Nanobody variants against a Campylobacter type II secretion system protein

Target sequence: MHYTPILVSLGLTPNEALKDQVRRCVEDNGLSVPDLDKLAALNDEIKIYHGYVALSNSEDVFKIKCDSSDPTMLKDFNVTVYNWAQDNNFKLKKIDGKEVYYLTGKDE

Starting nanobody, numbered sequentially: QLQLVESGGGLVQAGGSMRLSCAASGSIGYKPMGWHRQAPGKQRELVAAIGPTVTLYDDSVKGRFTISRDNTKNTVYLQMNSLKVEDTAVYYCARNLALDRDGGYWGQGTQVTVSS

Here is the predicted structure of the unmutated complex.
């Protein structure tokens, strides 16, 4: 029930397996249910840069990705994600050589 | 909470120009901003969006409309040139570009009516 809005925001049809995956992403990374609303808001904000939030296929973690090769879109994507994380006290791990961030926790 | 107030709409003849303004009650900073419109009987559609440096336009308005921002005034503008009857709509400013969200992220809108 708490996980339906984020799955819909990601363009997914909710089911129990996806809800269980979201639950593990939340629990394993020290997130909370209100944090999912913030993540859905980010997903909306970065669409103009061809950015999006996704569930990782290999780990229980949310990813924040950009598919654009346009340097201006990439710059605005990275600025937006960085400031969003600072404003909401999120920890991000940027993947070297890729336009991908893992959402790995909260700052205290 | 951030509040948005649209202004500048009205009646204009086809081929004319009009500038819309969206005043924000606080900093819009790095946030992408957008103008949307809703014609009678149609769904609300994104017209133009602006990030810190990026601008995007719907194909129907490219070359005619220009979105801009003045962060010192926390204001976003939409300059509309070569207006057509099909541009007639209520125009809304939004902080978030999510079309499916209701509530406080949209103003009351400003009516633009283009007469032939």
């Amino acid at each position: 029930m708490h996980y339906t809005p984020i799955l819909v925001s990601l363009g997914l049809t909710p089911n129990e397996a996806l809800k269980d995956q979201v639950r593990r992403c939340v629990e394993d990374n020290g997130l909370s249910v209100p944090d999912l609303d913030k993540l859905a808001a980010l997903n909306d904000e970065i669409k103009i840069y061809h950015g999006y939030v996704a569930l990782s296929n290999s780990e229980d973690v949310f990813k924040i990705k950009c598919d654009s090769s346009d340097p201006t879109m990439l710059k605005d994507f990275n600025v937006t994600v960085y400031n969003w994380a600072q404003d909401n006290n999120f920890k991000l791990k940027k993947i070297d050589g890729k336009e991908v961030y893992y959402l790995t926790g909260k700052d205290e | 909470q951030l509040q948005l107030v649209e202004s500048g709409g009205g009646l204009v003849q086809a081929g004319g120009s009009m500038r819309l303004s969206c005043a924000a009650s606080g900093s819009i900073g790095y946030k992408p901003m957008g103008w949307h419109r809703q014609a009678p009987g149609k769904q609300r559609e994104l017209v133009a969006a602006i990030g810190p440096t990026v601008t995007l336009y719907d194909d129907s308005v490219k070359g005619r409309f220009t979105i801009s921002r003045d962060n010192t005034k926390n204001t976003v503008y939409l300059q509309m040139n070569s207006l057509k009857v099909e541009d007639t709509a209520v125009y809304y400013c939004a902080r978030n570009l999510a079309l499916d969200r209701d509530g406080g992220y949209w103003g009351q809108g400003t009516q633009v009516t283009v007469s032939s």

All structures and binding effects here came from computation, and none was measured at the bench.

1. The first mutant combined G51A and L56S in the binder's CDR2. G51 had grazed target I48, Y49 and D76, while L56 had rested against I48. Given both changes, the binder was predicted to bind far worse than its parent, the starting design. No reliable binding pose emerged. The added methyl may have crowded a tight spot, and serine probably gave up hydrophobic contact.

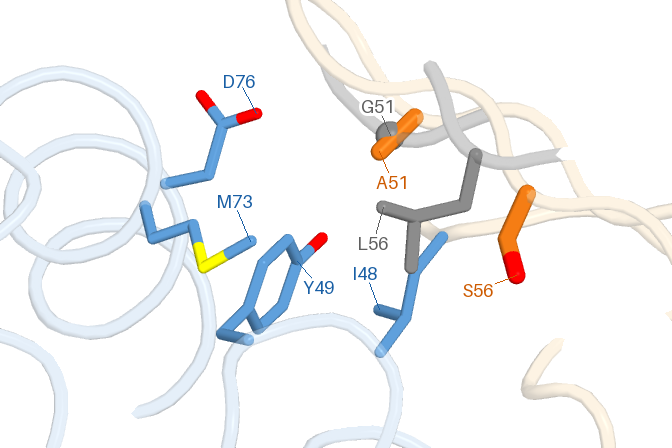
G51A and L56S near target I48, Y49, M73 and D76, with old side chains in gray, new ones in orange and target residues in blue. Dashes in these pictures mark polar contacts in a single prediction; some don't hold up in repeat predictions, and the text doesn't count them.

2. Y30V in CDR1 came with G51M. Binder Y30 had lain against target T80 and N83 and hydrogen-bonded to D87. With this pair, predicted binding weakened sharply, and the parent stayed. The binder could not be placed with confidence. Valine lacks tyrosine's reach and hydroxyl, and methionine needs much more room than glycine, so either could have been responsible.

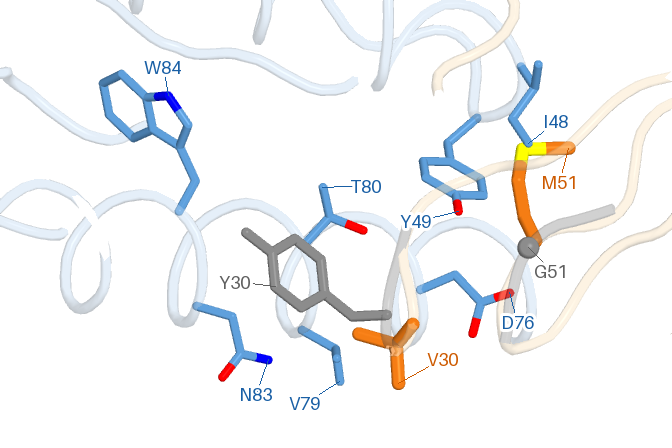
Y30V and G51M overlaid on the parent's pose, near target I48, Y49, T80 and N83.

3. Next came G51W and P52D, where the binder's proline had leaned on target D76. The pair badly hurt modelled binding and was dropped. The pose was uncertain, but plausible causes were tryptophan's bulk and repulsion between the new aspartate and target D76.

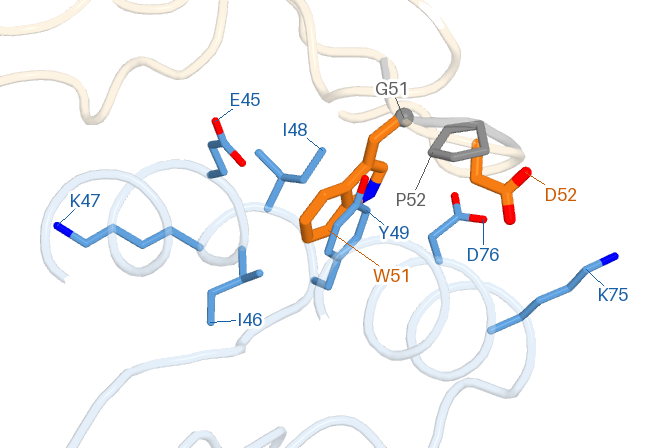
G51W and P52D overlaid on the parent's pose, near target I48, Y49 and D76.

4. A49W in CDR2 and L97V in CDR3 changed two binder residues that had both touched target I48. Given these, the binder was expected to bind far worse, so neither was kept. There was no dependable pose to inspect. One side chain grew and the other shrank, which may have spoiled the fit around that isoleucine.

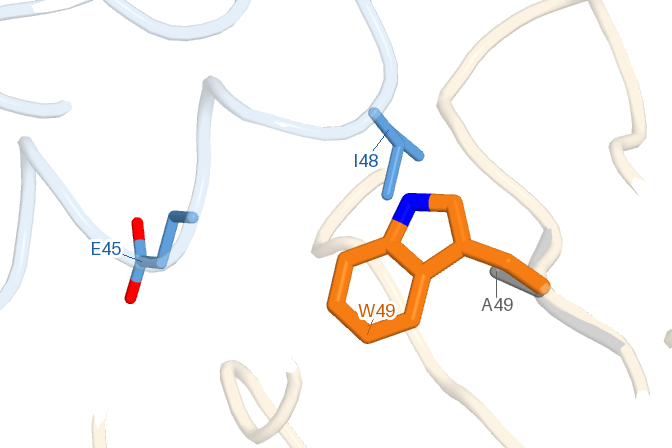
A49W overlaid on the parent's pose, with target E45 and I48.

5. V54L added one carbon to a CDR2 residue nestled among target Y49, T72, M73 and D76, its backbone hydrogen-bonded to D76. With leucine, computed binding weakened, and valine stayed. No clear pose resulted. Both residues are hydrophobic, so the site probably preferred valine's compact, beta-branched shape.

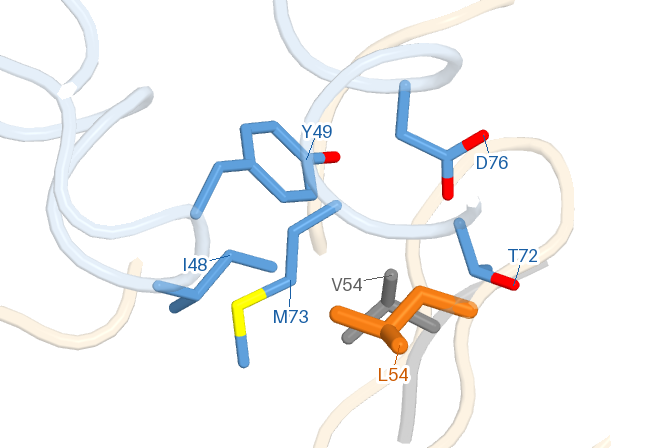
V54L with target I48, Y49, T72, M73 and D76.

6. Consider P32E, which replaced a CDR1 proline lying against target E45 and I48. It hurt predicted binding severely and was discarded. The model gave no trustworthy pose. Losing the ring may have loosened the loop, and a carboxylate beside target E45 could have added repulsion.

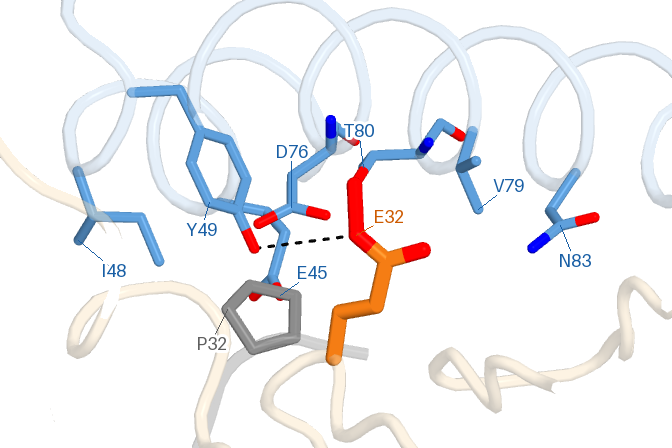
P32E with target residues including E45, I48 and Y49.

7. L99R altered a CDR3 residue with no consistent target contact. Given arginine, the binder was predicted to bind about as well as before, and the parent was retained. The arginine found no steady partner either, which probably explained the tolerance. Binder L97 lost its contact with target I48 at no evident cost.

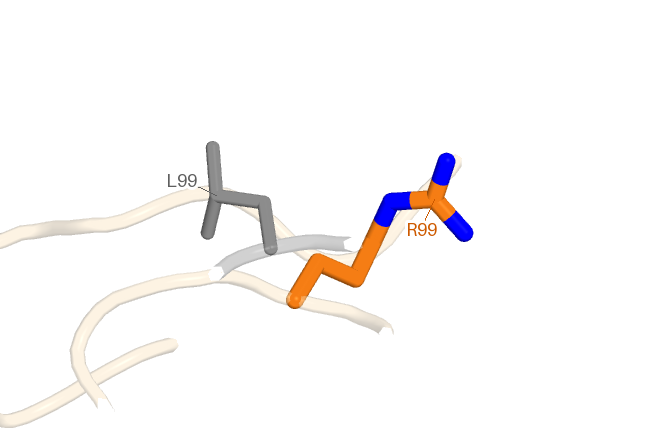
L99R, with no target residue near enough to draw.

8. G51A on its own added a methyl where the binder's glycine had skimmed target I48, Y49 and D76. With it, modelled binding weakened, and glycine stayed. The pose was again unreliable. Every replacement of G51 had appeared in a weaker mutant, suggesting a need for glycine's small size or backbone freedom. The drop was milder than in mutant 1, so L56S had probably done additional harm there.

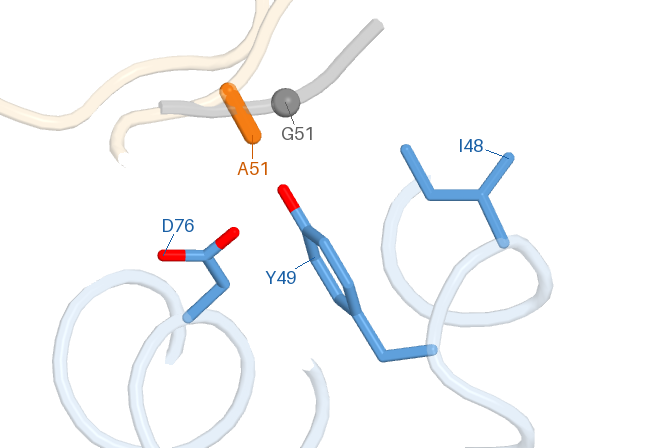
G51A with target I48, Y49 and D76.

9. Take A98Y together with L99R in CDR3. Binder A98 had touched target D44, while L99 had no steady partner. The pair helped predicted binding, and this mutant became the parent. Y98 lay against target K47, and binder residues 97, 98 and 99 all gained backbone hydrogen bonds to target D44, although binder R101 lost its salt bridge to that aspartate. The ring may have settled the loop against the lysine's hydrocarbon stem. Since L99R alone had made little difference, the tyrosine probably drove the gain, though it might have needed the arginine beside it.

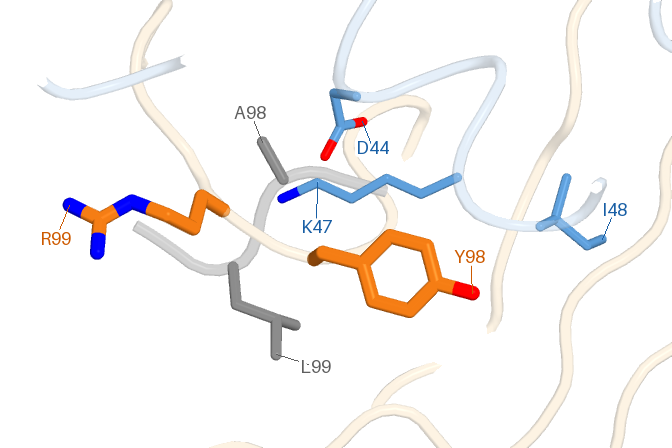
A98Y and L99R with target D44, K47 and I48.

10. P52I replaced the CDR2 proline resting on target D76. Given isoleucine, the binder was expected to bind better, and the change was carried forward with A98Y and L99R. I52 kept the D76 contact, reached target V79 and made a backbone hydrogen bond to target Y49. Binder Y30 also gained contact with target W84. The branched side chain probably covered more hydrophobic surface, while removing the ring may have freed the backbone to bond.

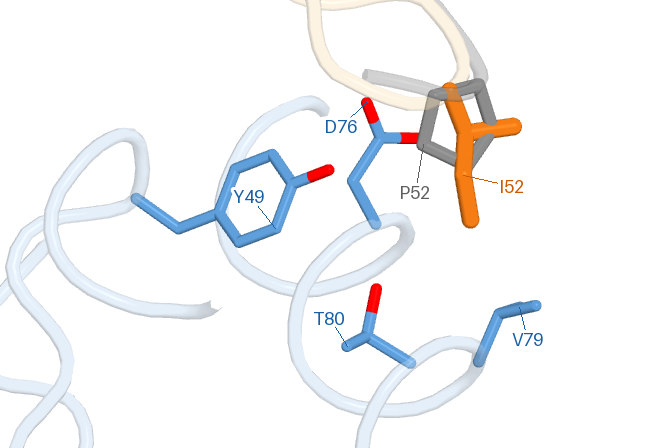
P52I with target Y49, D76, V79 and T80.

11. P32L replaced the CDR1 proline beside target E45 and I48. With leucine, computed binding fell steeply, so the parent stood. L32 kept both contacts and even added a backbone hydrogen bond to E45. However, binder K31 lost its salt bridge to target E45, and binder L97 lost its backbone bond to target D44. As glutamate had also fared badly here, proline's shape probably mattered for keeping the surrounding contacts aligned.

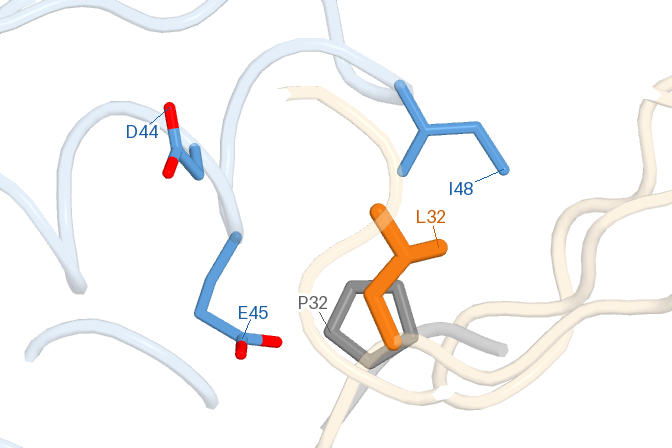
P32L with target D44, E45 and I48.

12. Next was V54Q, at a binder valine that now touched target I48 as well as Y49, T72, M73 and D76. It hurt predicted binding and was not kept. Glutamine preserved the backbone bond to D76 but no longer packed against T72 or D76. Like leucine, it may have been too long to sit snugly.

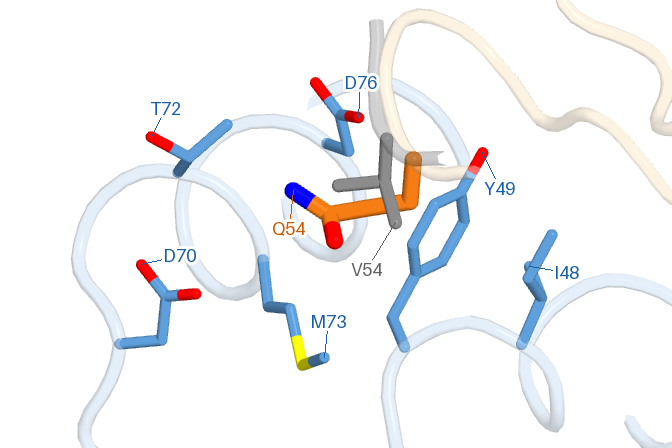
V54Q with target I48, Y49, T72, M73 and D76.

13. I50N made a polar residue of a CDR2 isoleucine that had only brushed target I48. Given this change, the binder was predicted to bind worse, and isoleucine stayed. Asparagine brushed I48 too, so direct contacts did not explain the result. Binder Y30 lost touch with target W84, hinting that I50 had supported the loops from within the nanobody.

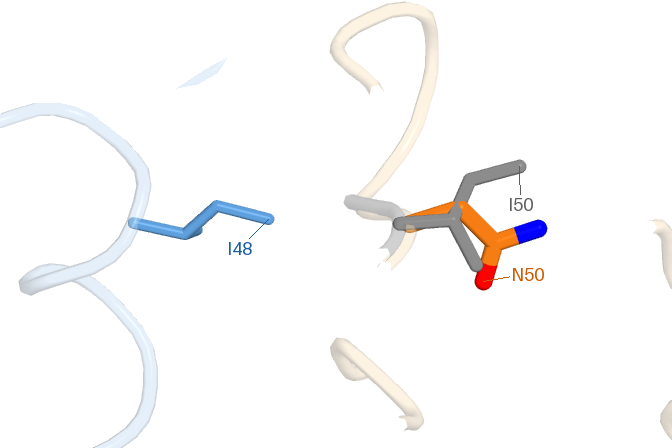
I50N with target I48.

14. T53K was paired with Y98R. Binder T53 had made both side-chain and backbone hydrogen bonds to target D76, and Y98 had lain against target D44 and K47, with a backbone bond to D44. With both changes, modelled binding weakened, and the parent remained. K53 kept only the backbone bond and sat near the like charge of target K75. R98 made no lasting contact, and binder L97 lost its bond to target D44. Either site could have accounted for the decline.

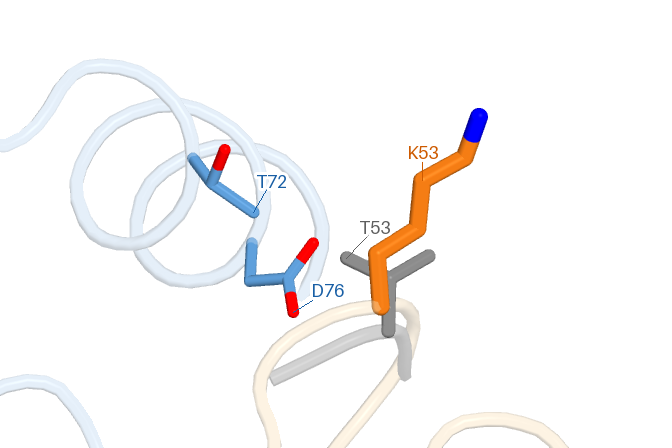
T53K with target T72 and D76.

15. Consider P32K with V54R, which put positive charges where the binder's proline had met target E45 and I48 and its valine had filled the patch around target Y49 and M73. They hurt predicted binding greatly and were dropped. No convincing pose emerged. Acidic target residues lay near both sites, but any attraction was probably outweighed by the poor fit of long, flexible side chains.

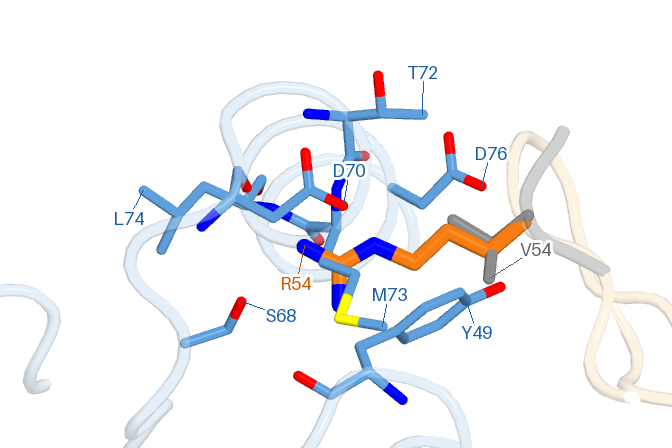
V54R overlaid on the parent's pose, near target Y49, T72, M73 and D76.

16. P32E and L56V changed two binder residues touching target I48, with the proline also against E45. Given both, the binder was expected to bind far worse, and neither was adopted. The pose was unresolved. P32E alone had been very damaging in the starting design, so this mutant said little about the shorter side chain at 56.

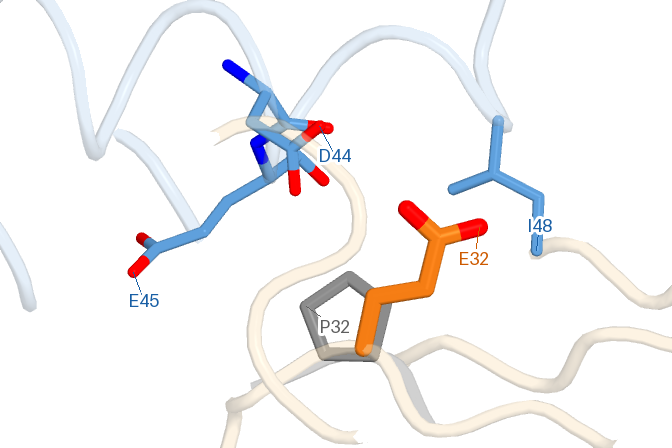
P32E overlaid on the parent's pose, with target D44, E45 and I48.

17. D102G removed a CDR3 carboxylate that had no regular contact with the target. With glycine, predicted binding held steady, and the parent was kept. G102 made no steady contact either, suggesting that this position lay outside the working interface.

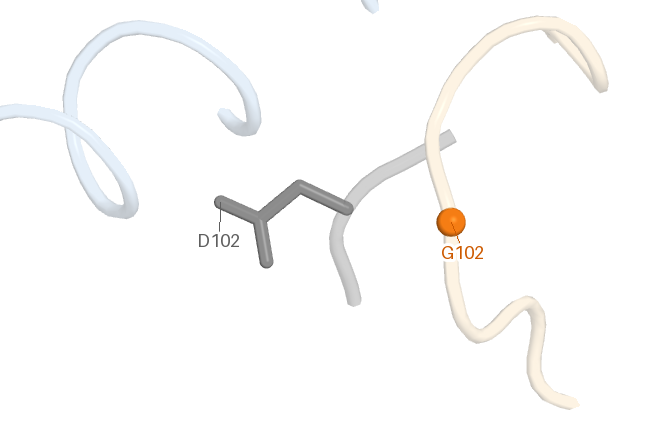
D102G, with the parent overlaid on the mutant's pose and no target residue near enough to draw.

The best design overall was mutant 10, carrying P52I, A98Y and L99R. Its interface was modelled with confidence, and it was predicted to bind far better than the starting nanobody.

Final sequence: QLQLVESGGGLVQAGGSMRLSCAASGSIGYKPMGWHRQAPGKQRELVAAIGITVTLYDDSVKGRFTISRDNTKNTVYLQMNSLKVEDTAVYYCARNLYRDRDGGYWGQGTQVTVSS

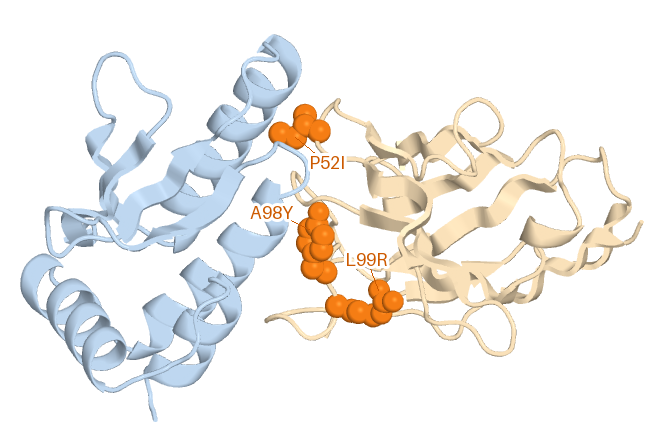
The whole final complex, with the target in pale blue, the binder in pale orange and the side chains changed from the start as orange spheres.

Overall, the predictions favored a binder that surrounded target I48 with nonpolar side chains and offered hydrogen bonds to target D44 and D76. In CDR1, that meant a tyrosine at 30 reaching target T80, N83, W84 and D87, a lysine at 31 paired with target E45, and proline at 32. In CDR2, it meant glycine at 51, a branched hydrophobic residue at 52 against target V79, threonine's hydroxyl at 53 for target D76, and a compact valine at 54, flanked by hydrophobic I50 and L56. In CDR3, it meant leucine at 97 on target I48 and an aromatic ring at 98 against target K47, both with backbone bonds to target D44. Binder positions 99 and 102 tolerated the changes tried.

The predictions argued against replacing the binder's P32, giving G51 a side chain, lengthening V54 or making I50 polar. Less certainly, because other effects were mixed in, they also disfavored placing like charges beside target E45, K75 or D76.